A threonine on a β-strand marked the binding site of the target, a lipocalin-like domain-containing protein. Its backbone paired with a short strand near the N-terminus of the binder, an otherwise largely helical minibinder of 88 residues.

Target sequence: MRTVTTCLILLCCLAPGSASGQLPATPLEGSWRLVSQLIIYPDTTIDRGSTLNPSFKILNSTHFAFGRMAADEEEGVYAGGGRYTYDGTHYTEYIEYHSSAPLVGTSITFDVRLEGNRWYHSGQIGDFRLEEVWERITPEWPW

Starting binder: ERRTFSSFREYFRYYAERADEAARKVESGTISSEEAGDYLRAFTAARERFERFLERYKGSPFKAIHPAAEEALESIDRALPLLDIALS

In silico complex, binder last:
């Protein structure tokens, strides 16, 4: 009498329900370069103009991340990231990590307008209004 | 009149310089009551903004910007008591 050892390979057949494999595309997904920044107090504007630090922002379907070179040689890297939501008009960043510790665990909501390869967003940051323009970065080969 | 700066450092430096100037005007007796009142209101409001700025960006890599904000607060804190005296 032979004892049959039951093998086996449990093949988990995942349902074809992942047939799309596709997350809803958001028009904000991609890589972006900062091209202008206004910091607006009630009686004062800071317009970075030609002194604007090189900055990037990257979004996938769930998260944002950004990095900015220091304003001058004395400062380190200013960076952060987390989850985001976008409803077609309001863009909210949920800050999960940031170079500025008091910002961790906060959220910031911006009004967003997309026009071609430009992302315009504005919102209140503590005591000032922020107005920024970002330009989409595309692989050089296709352009 | 609305002012435009190109950086936070320039913004904070402007306030530091204006506060030091206001203090000198009080000490030399060359400040009017109207001018002293205008300075007092502006610096009181700026003091609050700068304190919130430093708290919000505590620990950030804005090392050159943080000292500029602290210097502006120091200049404002020197000027405010003098402006109070000039208005008394």
């Amino acid at each position: 009498m032979r004892t049959v050892t039951t093998c086996l390979i449990l093949l988990c057949c995942l349902a074809p329900g992942s047939a799309s494999g596709q997350l809803p595309a958001t028009p904000l997904e991609g890589s972006w370069r900062l091209v202008s920044q206004l910091i607006i107090y009630p009686d004062t504007t800071i317009d970075r103009g030609s002194t604007l630090n090189p900055s990037f922002k990257i979004l996938n379907s769930t998260h944002f991340a950004f990095g900015r070179m220091a304003a001058d040689e004395e400062e380190g890297v200013y960076a952060g990231g987390g989850r985001y939501t976008y409803d077609g008009t309001h863009y909210t960043e949920y800050i999960e990590y940031h170079s500025s510790a008091p910002l961790v665990g906060t959220s910031i909501t911006f009004d967003v307008r997309l026009e071609g390869n430009r992302w315009y967003h504005s919102g209140q940051i503590g005591d000032f209004r922020l107005e920024e323009v970002w330009e989409r970065i595309t692989p050089e080969w296709p352009w | 009149e609305r002012r435009t700066f190109s950086s936070f450092r320039e913004y904070f430096r402007y306030y530091a310089e204006r506060a030091d100037e206001a203090a000198r005007k009080v000490e030399s007796g060359t400040i009017s009551s109207e001018e002293a009142g205008d300075y007092l209101r502006a610096f009181t409001a700026a003091r609050e903004r700068f304190e919130r700025f430093l708290e919000r960006y505590k620990g950030s890599p804005f090392k050159a910007i943080h000292p500029a904000a602290e210097e502006a607060l120091e200049s404002i804190d020197r000027a405010l008591p003098l402006l109070d005296i000039a208005l008394s």

Structures and binding outcomes alike were computed, and none was measured.

That threonine was T45. Binder R3 and F5 made backbone hydrogen bonds with it, while binder F8 lay against target I39, Y41, I46 and F128. Further along, the binder's second helix and the following loop reached target L103, D127 and Y78. Each design was made from the template, meaning the best design up to that point.

## Design 1: R49V

R49V left predicted affinity about the same. In the binder's second helix, arginine had rested against target Y41 and D127, whereas the shorter valine reached only Y41. A long, charged side chain therefore seemed dispensable here. The starting binder remained the template.

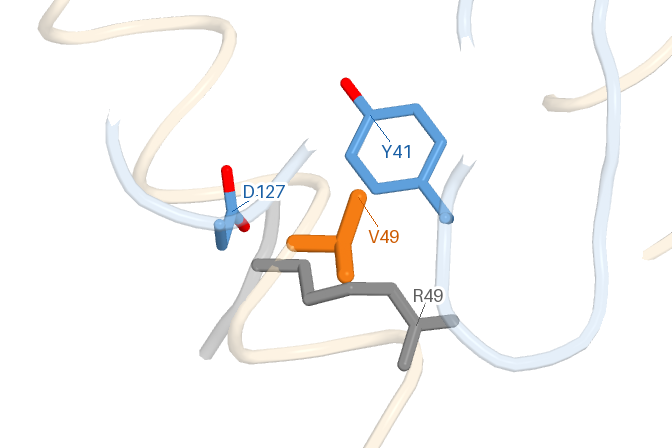
R49V beside target Y41 and D127, with the old side chain in gray, the new one in orange and target residues in blue. Only one of the repeated predictions is pictured each time, with dashes for its possible hydrogen bonds; the text counts only contacts that most of the models share.

## Design 2: F53I

With F53I, predicted binding was stronger. Both side chains at this second-helix position only grazed target Y41, so direct contact did not explain the gain. Elsewhere, binder T4 met target T45 and binder R56 met target F128, while binder F8 and Y11 left Y41. The smaller isoleucine may have let the helices settle differently. This design became the template.

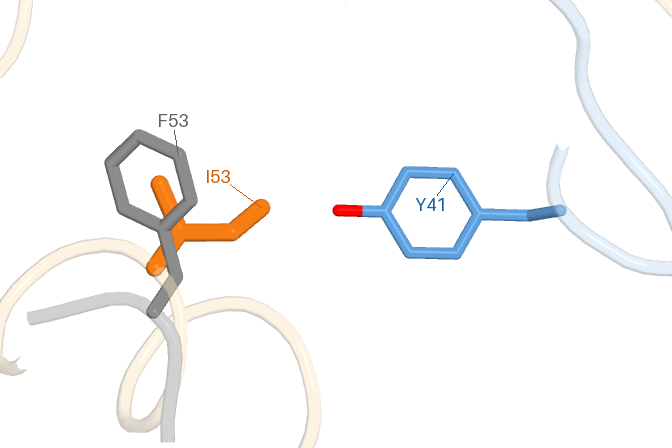
F53I near target Y41.

## Design 3: R2H+I65T

Predicted affinity rose with R2H+I65T. In the N-terminal loop, histidine kept arginine's contacts with target P42 through T45, but traded a hydrogen bond to the Y41 backbone for one to the T45 backbone. In the third helix, I65 had no stable partner in the template, whereas threonine hydrogen-bonded to target E74. A hydroxyl plausibly suited that acidic loop, although neither replacement was tested alone. Both were carried forward.

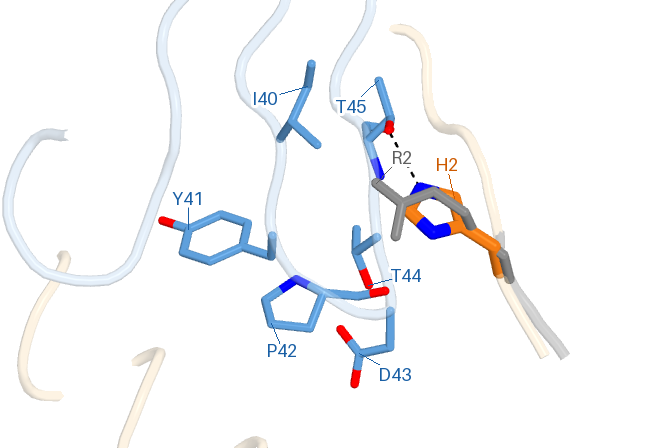
R2H alongside the target segment from I40 to T45.

## Design 4: R3Q+F5M

R3Q+F5M was computed to be unfavorable. Both positions lay in the binder's strand and kept their backbone hydrogen bonds, and methionine touched target T44 as phenylalanine had. Between them, binder T4 lost its contact with target T45. Backbone pairing alone thus seemed insufficient, and losing either the charge or the rigid ring might have mattered. The template was retained.

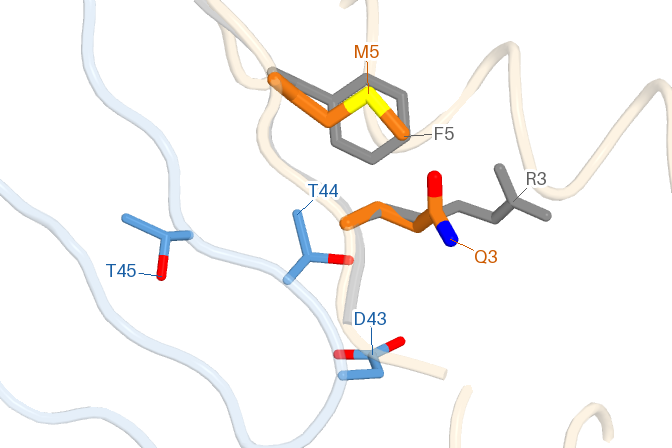
R3Q+F5M opposite target D43, T44 and T45.

## Design 5: R3G+R56S+F62M

Predicted affinity fell sharply with R3G+R56S+F62M. Glycine lost the backbone bond to target D43, and neighboring binder H2 let go of target P42, D43 and T44, as might happen if a flexible residue frayed the strand. Serine at position 56 gave up target F128 for a backbone hydrogen bond to S100, and methionine at loop position 62 touched target V77 instead of Y78. Any of these could have contributed, and none was kept.

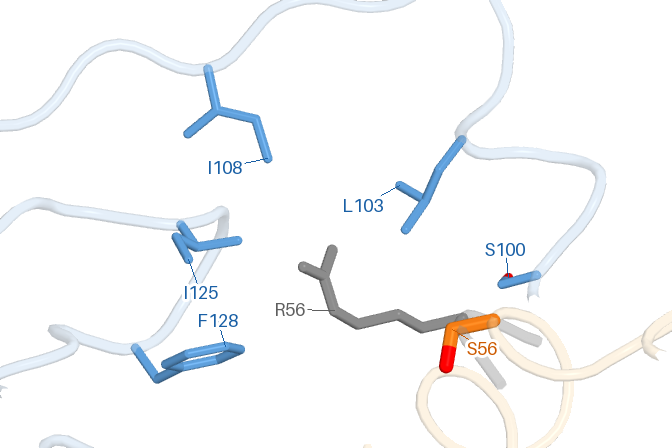
R56S among target S100, L103, I108, I125 and F128.

## Design 6: F5L+S7A+G59E

F5L+S7A+G59E made predicted binding much weaker. The binder adopted a different pose: F5 had paired with target T45 and D47, but leucine lay against target L103. Alanine at loop position 7 met target I39 and F128, and glutamate at loop position 59 found no lasting partner. With the whole binder displaced, no single replacement could be blamed. The template stood.

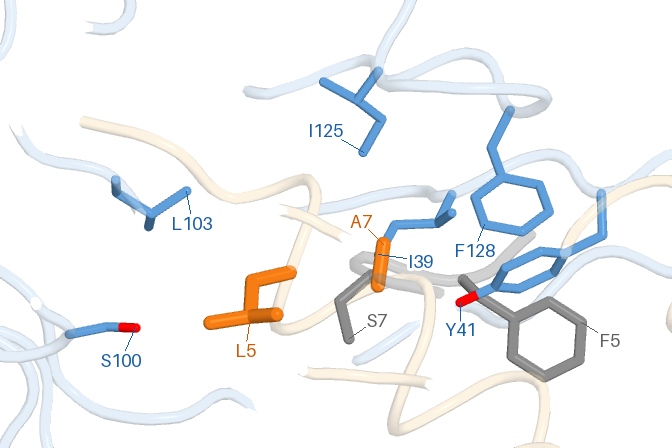
F5L+S7A near target I39, L103 and F128, with the old binder laid onto the new pose.

## Design 7: E1R+F8P

For E1R+F8P, predicted affinity fell. Position 1 stayed at the fringe of target D43. In the first helix, proline kept target I46 but exchanged I39 for R48, and farther away binder F62 lost target Y78. Proline lacks both phenylalanine's broad surface and a backbone NH, so poorer packing or altered helix geometry was a plausible cause. The pair was dropped.

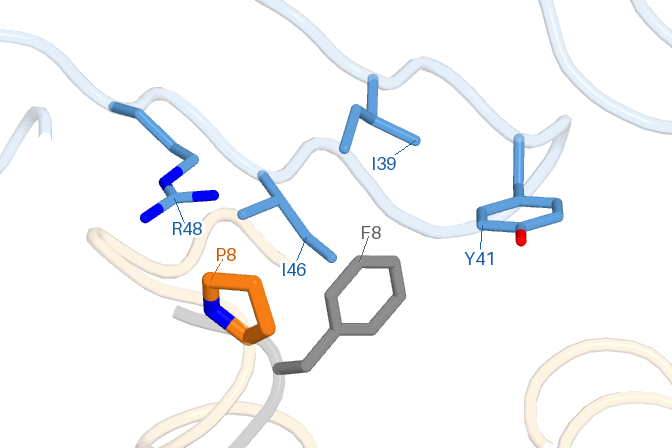
F8P beside target I39, Y41, I46 and R48.

## Design 8: E1Q+R9K+P67R

E1Q+R9K+P67R was computed to be favorable. In the first helix, R9 had only brushed target E73, whereas lysine formed salt bridges with D72 and E73. Position 1 remained marginal, and position 67 in the third helix had no consistent target contact before or after. Charge pairing with the acidic loop was the most visible explanation, but removing a helical proline or a negative charge might also have helped. All three entered the template.

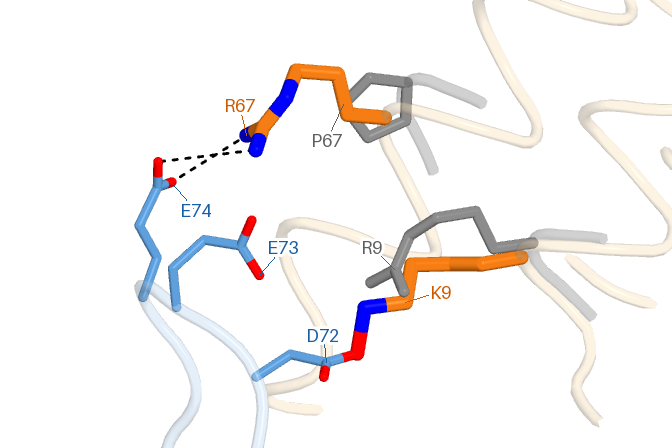
R9K+P67R with target D72, E73 and E74.

## Design 9: F8W+R49K+K58E

Predicted binding was far weaker with F8W+R49K+K58E. Tryptophan kept target I39 and I46 and added Y41, and lysine preserved the salt bridge that binder R49 by then made with target D43. Glutamate at loop position 58 lost a backbone hydrogen bond with target A101, while binder F5 and R56 lost target I46 and F128, respectively. The bulkier ring may have displaced its neighbors, or the charge reversal may have suited this acidic site poorly. The template did not change.

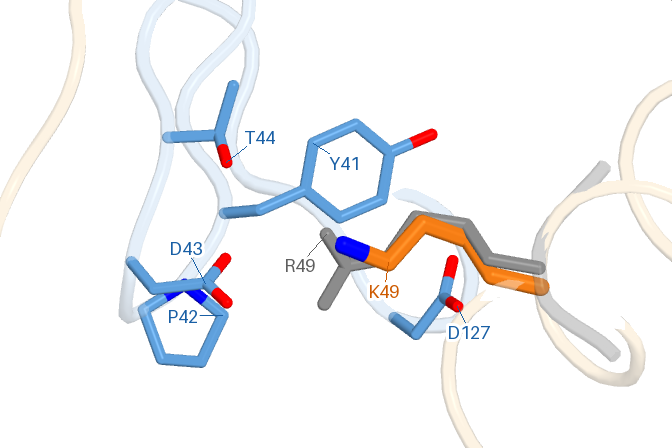
R49K near target Y41, D43 and D127.

## Design 10: R3Y+F62L

R3Y+F62L made little difference to predicted affinity. Tyrosine maintained the backbone bonds to target D43 and T45, which require no particular side chain. Leucine exchanged target A70 for E75 but stayed against Y78, suggesting that a nonaromatic hydrophobic residue could serve there. Neither was adopted.

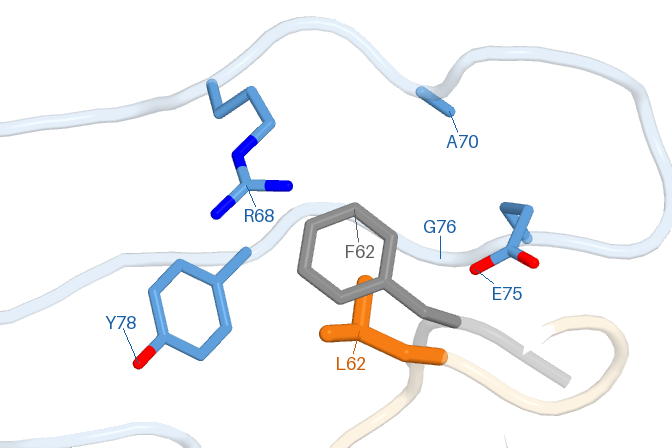
F62L among target A70, E75 and Y78.

## Design 11: F62W+A64T

Predicted binding held level with F62W+A64T. Tryptophan also retained target Y78, and reached R68 and E74 in place of A70. In the third helix, threonine kept alanine's contact with target E73 and added hydrogen bonds to E74. Such bonds compete with water, which may explain the lack of a net gain. The template stayed as it was.

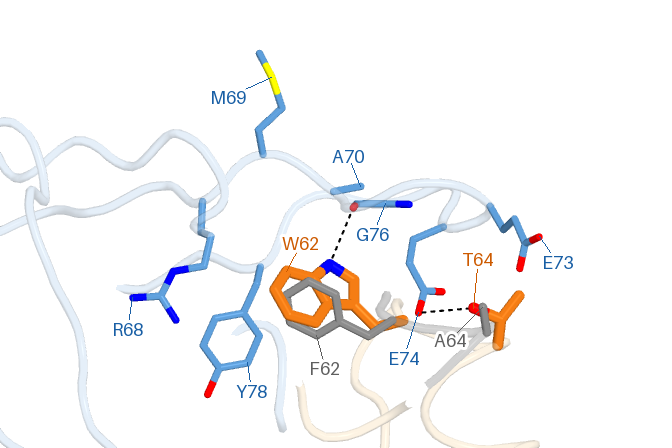
F62W+A64T with target R68, A70, E73, E74 and Y78.

## Design 12: F5K+G59H

F5K+G59H was computed to be strongly unfavorable. Lysine preserved the strand pairing with target T45 and D47 but lost phenylalanine's packing against T44 and I46, a surface probably ill suited to a charge. Histidine reached target P102, while adjacent binder K58 lost its bond to target A101 and binder R56 left target F128. Both regions were disturbed, so the cause remained unresolved. The design was set aside.

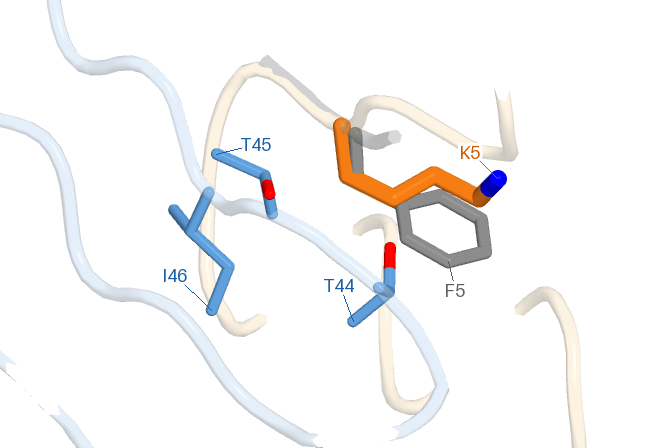
F5K opposite target T44, T45 and I46.

## Design 13: F5M+F8L+R67L

Weaker predicted binding followed F5M+F8L+R67L. Methionine held the backbone pairing but lost target I46, and leucine at position 8 traded target I39 for Y41. Position 67 stayed out of contact, and binder R56 again lost target F128. The two phenylalanines may have fitted this surface better, though their effects were not separated. The template kept both, along with R67.

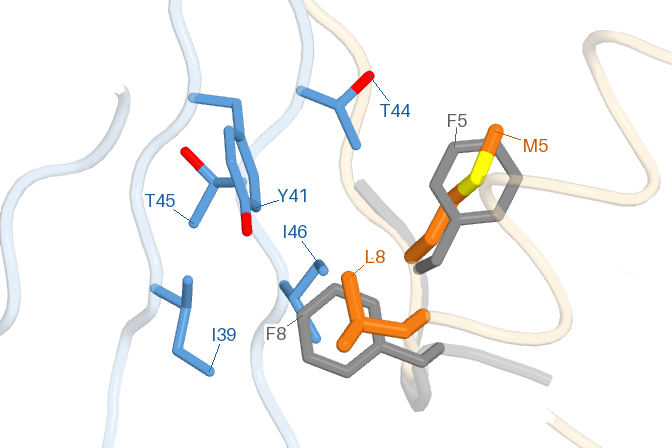
F5M+F8L beside target I39, Y41, T44, T45 and I46.

## Design 14: S6K

S6K was computed to be roughly neutral. In the loop after the binder's strand, lysine retained serine's backbone hydrogen bond to target T51 and also leaned against that residue. The added contact from a flexible side chain apparently counted for little, and it was not carried forward.

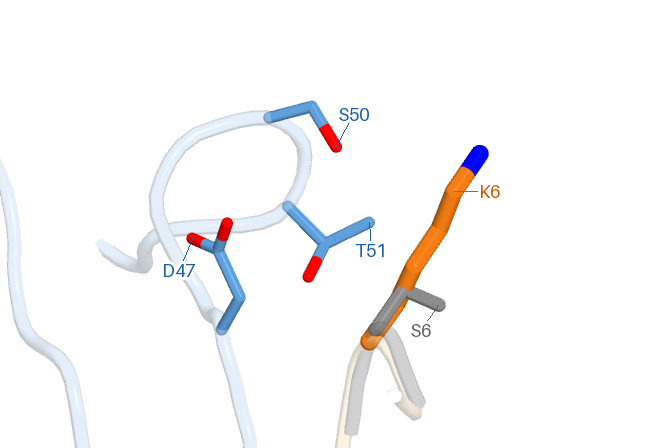
S6K near target D47, S50 and T51.

## Design 15: R49M+R56Y+K63L

Predicted affinity scarcely moved with R49M+R56Y+K63L. Methionine kept target Y41 and reached D127 but gave up the D43 salt bridge. Tyrosine covered target L103 and F128, as arginine had, and added I125. Leucine in the third helix made a backbone hydrogen bond to target E74. Position 56 seemed to need reach more than charge, although gains and losses could have cancelled. The template was unchanged.

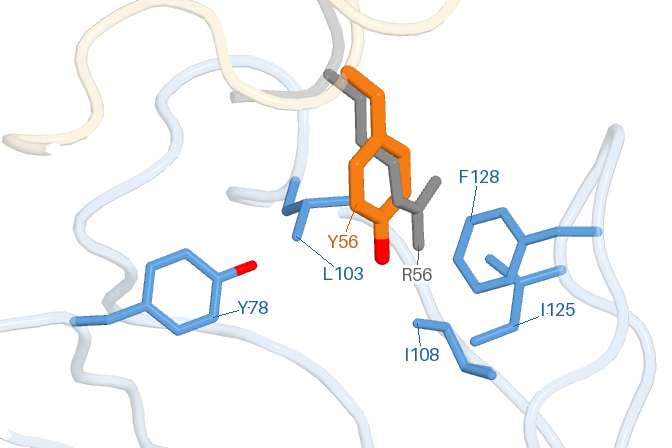
R56Y among target Y78, L103, I108, I125 and F128.

## Design 16: E55S+A64I

E55S+A64I gave about the same predicted binding. Position 55 in the second helix only skimmed target P102 in either form. Isoleucine kept target E73 and added packing and a backbone hydrogen bond with E74. As with threonine at this position, extra contact came without an evident benefit, and the pair was not kept.

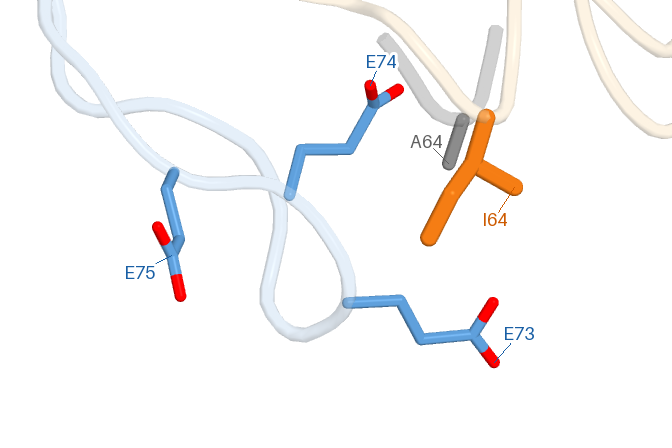
A64I beside target E73, E74 and E75.

## What the target wanted

The best was design 8, which carried E1Q+R2H+R9K+F53I+I65T+P67R relative to the start. Its predicted binding was far stronger than the starting binder's, and its interface was modelled with confidence.

Final binder: QHRTFSSFKEYFRYYAERADEAARKVESGTISSEEAGDYLRAFTAARERFERILERYKGSPFKATHRAAEEALESIDRALPLLDIALS

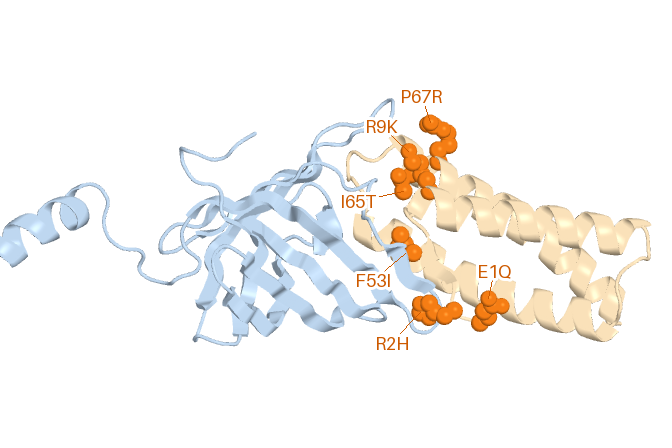
The final complex, with the target in pale blue, the binder in pale orange and side chains that differ from the start as orange spheres.

The predictions favored a binder strand paired through positions 3 and 5 with target D43, T45 and D47, flanked by a hydrogen-bonding residue such as histidine at position 2. They favored phenylalanine at binder positions 5 and 8, covering target I39, T44 and I46. Every design that replaced either ring had weaker predicted binding, though always alongside other replacements.

Elsewhere, the favored pattern was a long or aromatic side chain at binder position 56 against target L103 and F128, and a hydrophobic one at position 62 that stayed on target Y78. Lysine at binder position 9 faced the acidic target D72 and E73. Isoleucine at binder position 53 was the only replacement computed to help on its own, while positions 6, 49 and 64 tolerated some variation.

The predictions disfavored combinations that put glycine in the binder's strand, proline at position 8, a charge at position 5, or glutamate at position 58 or 59. Extra contacts at the rim brought little predicted gain.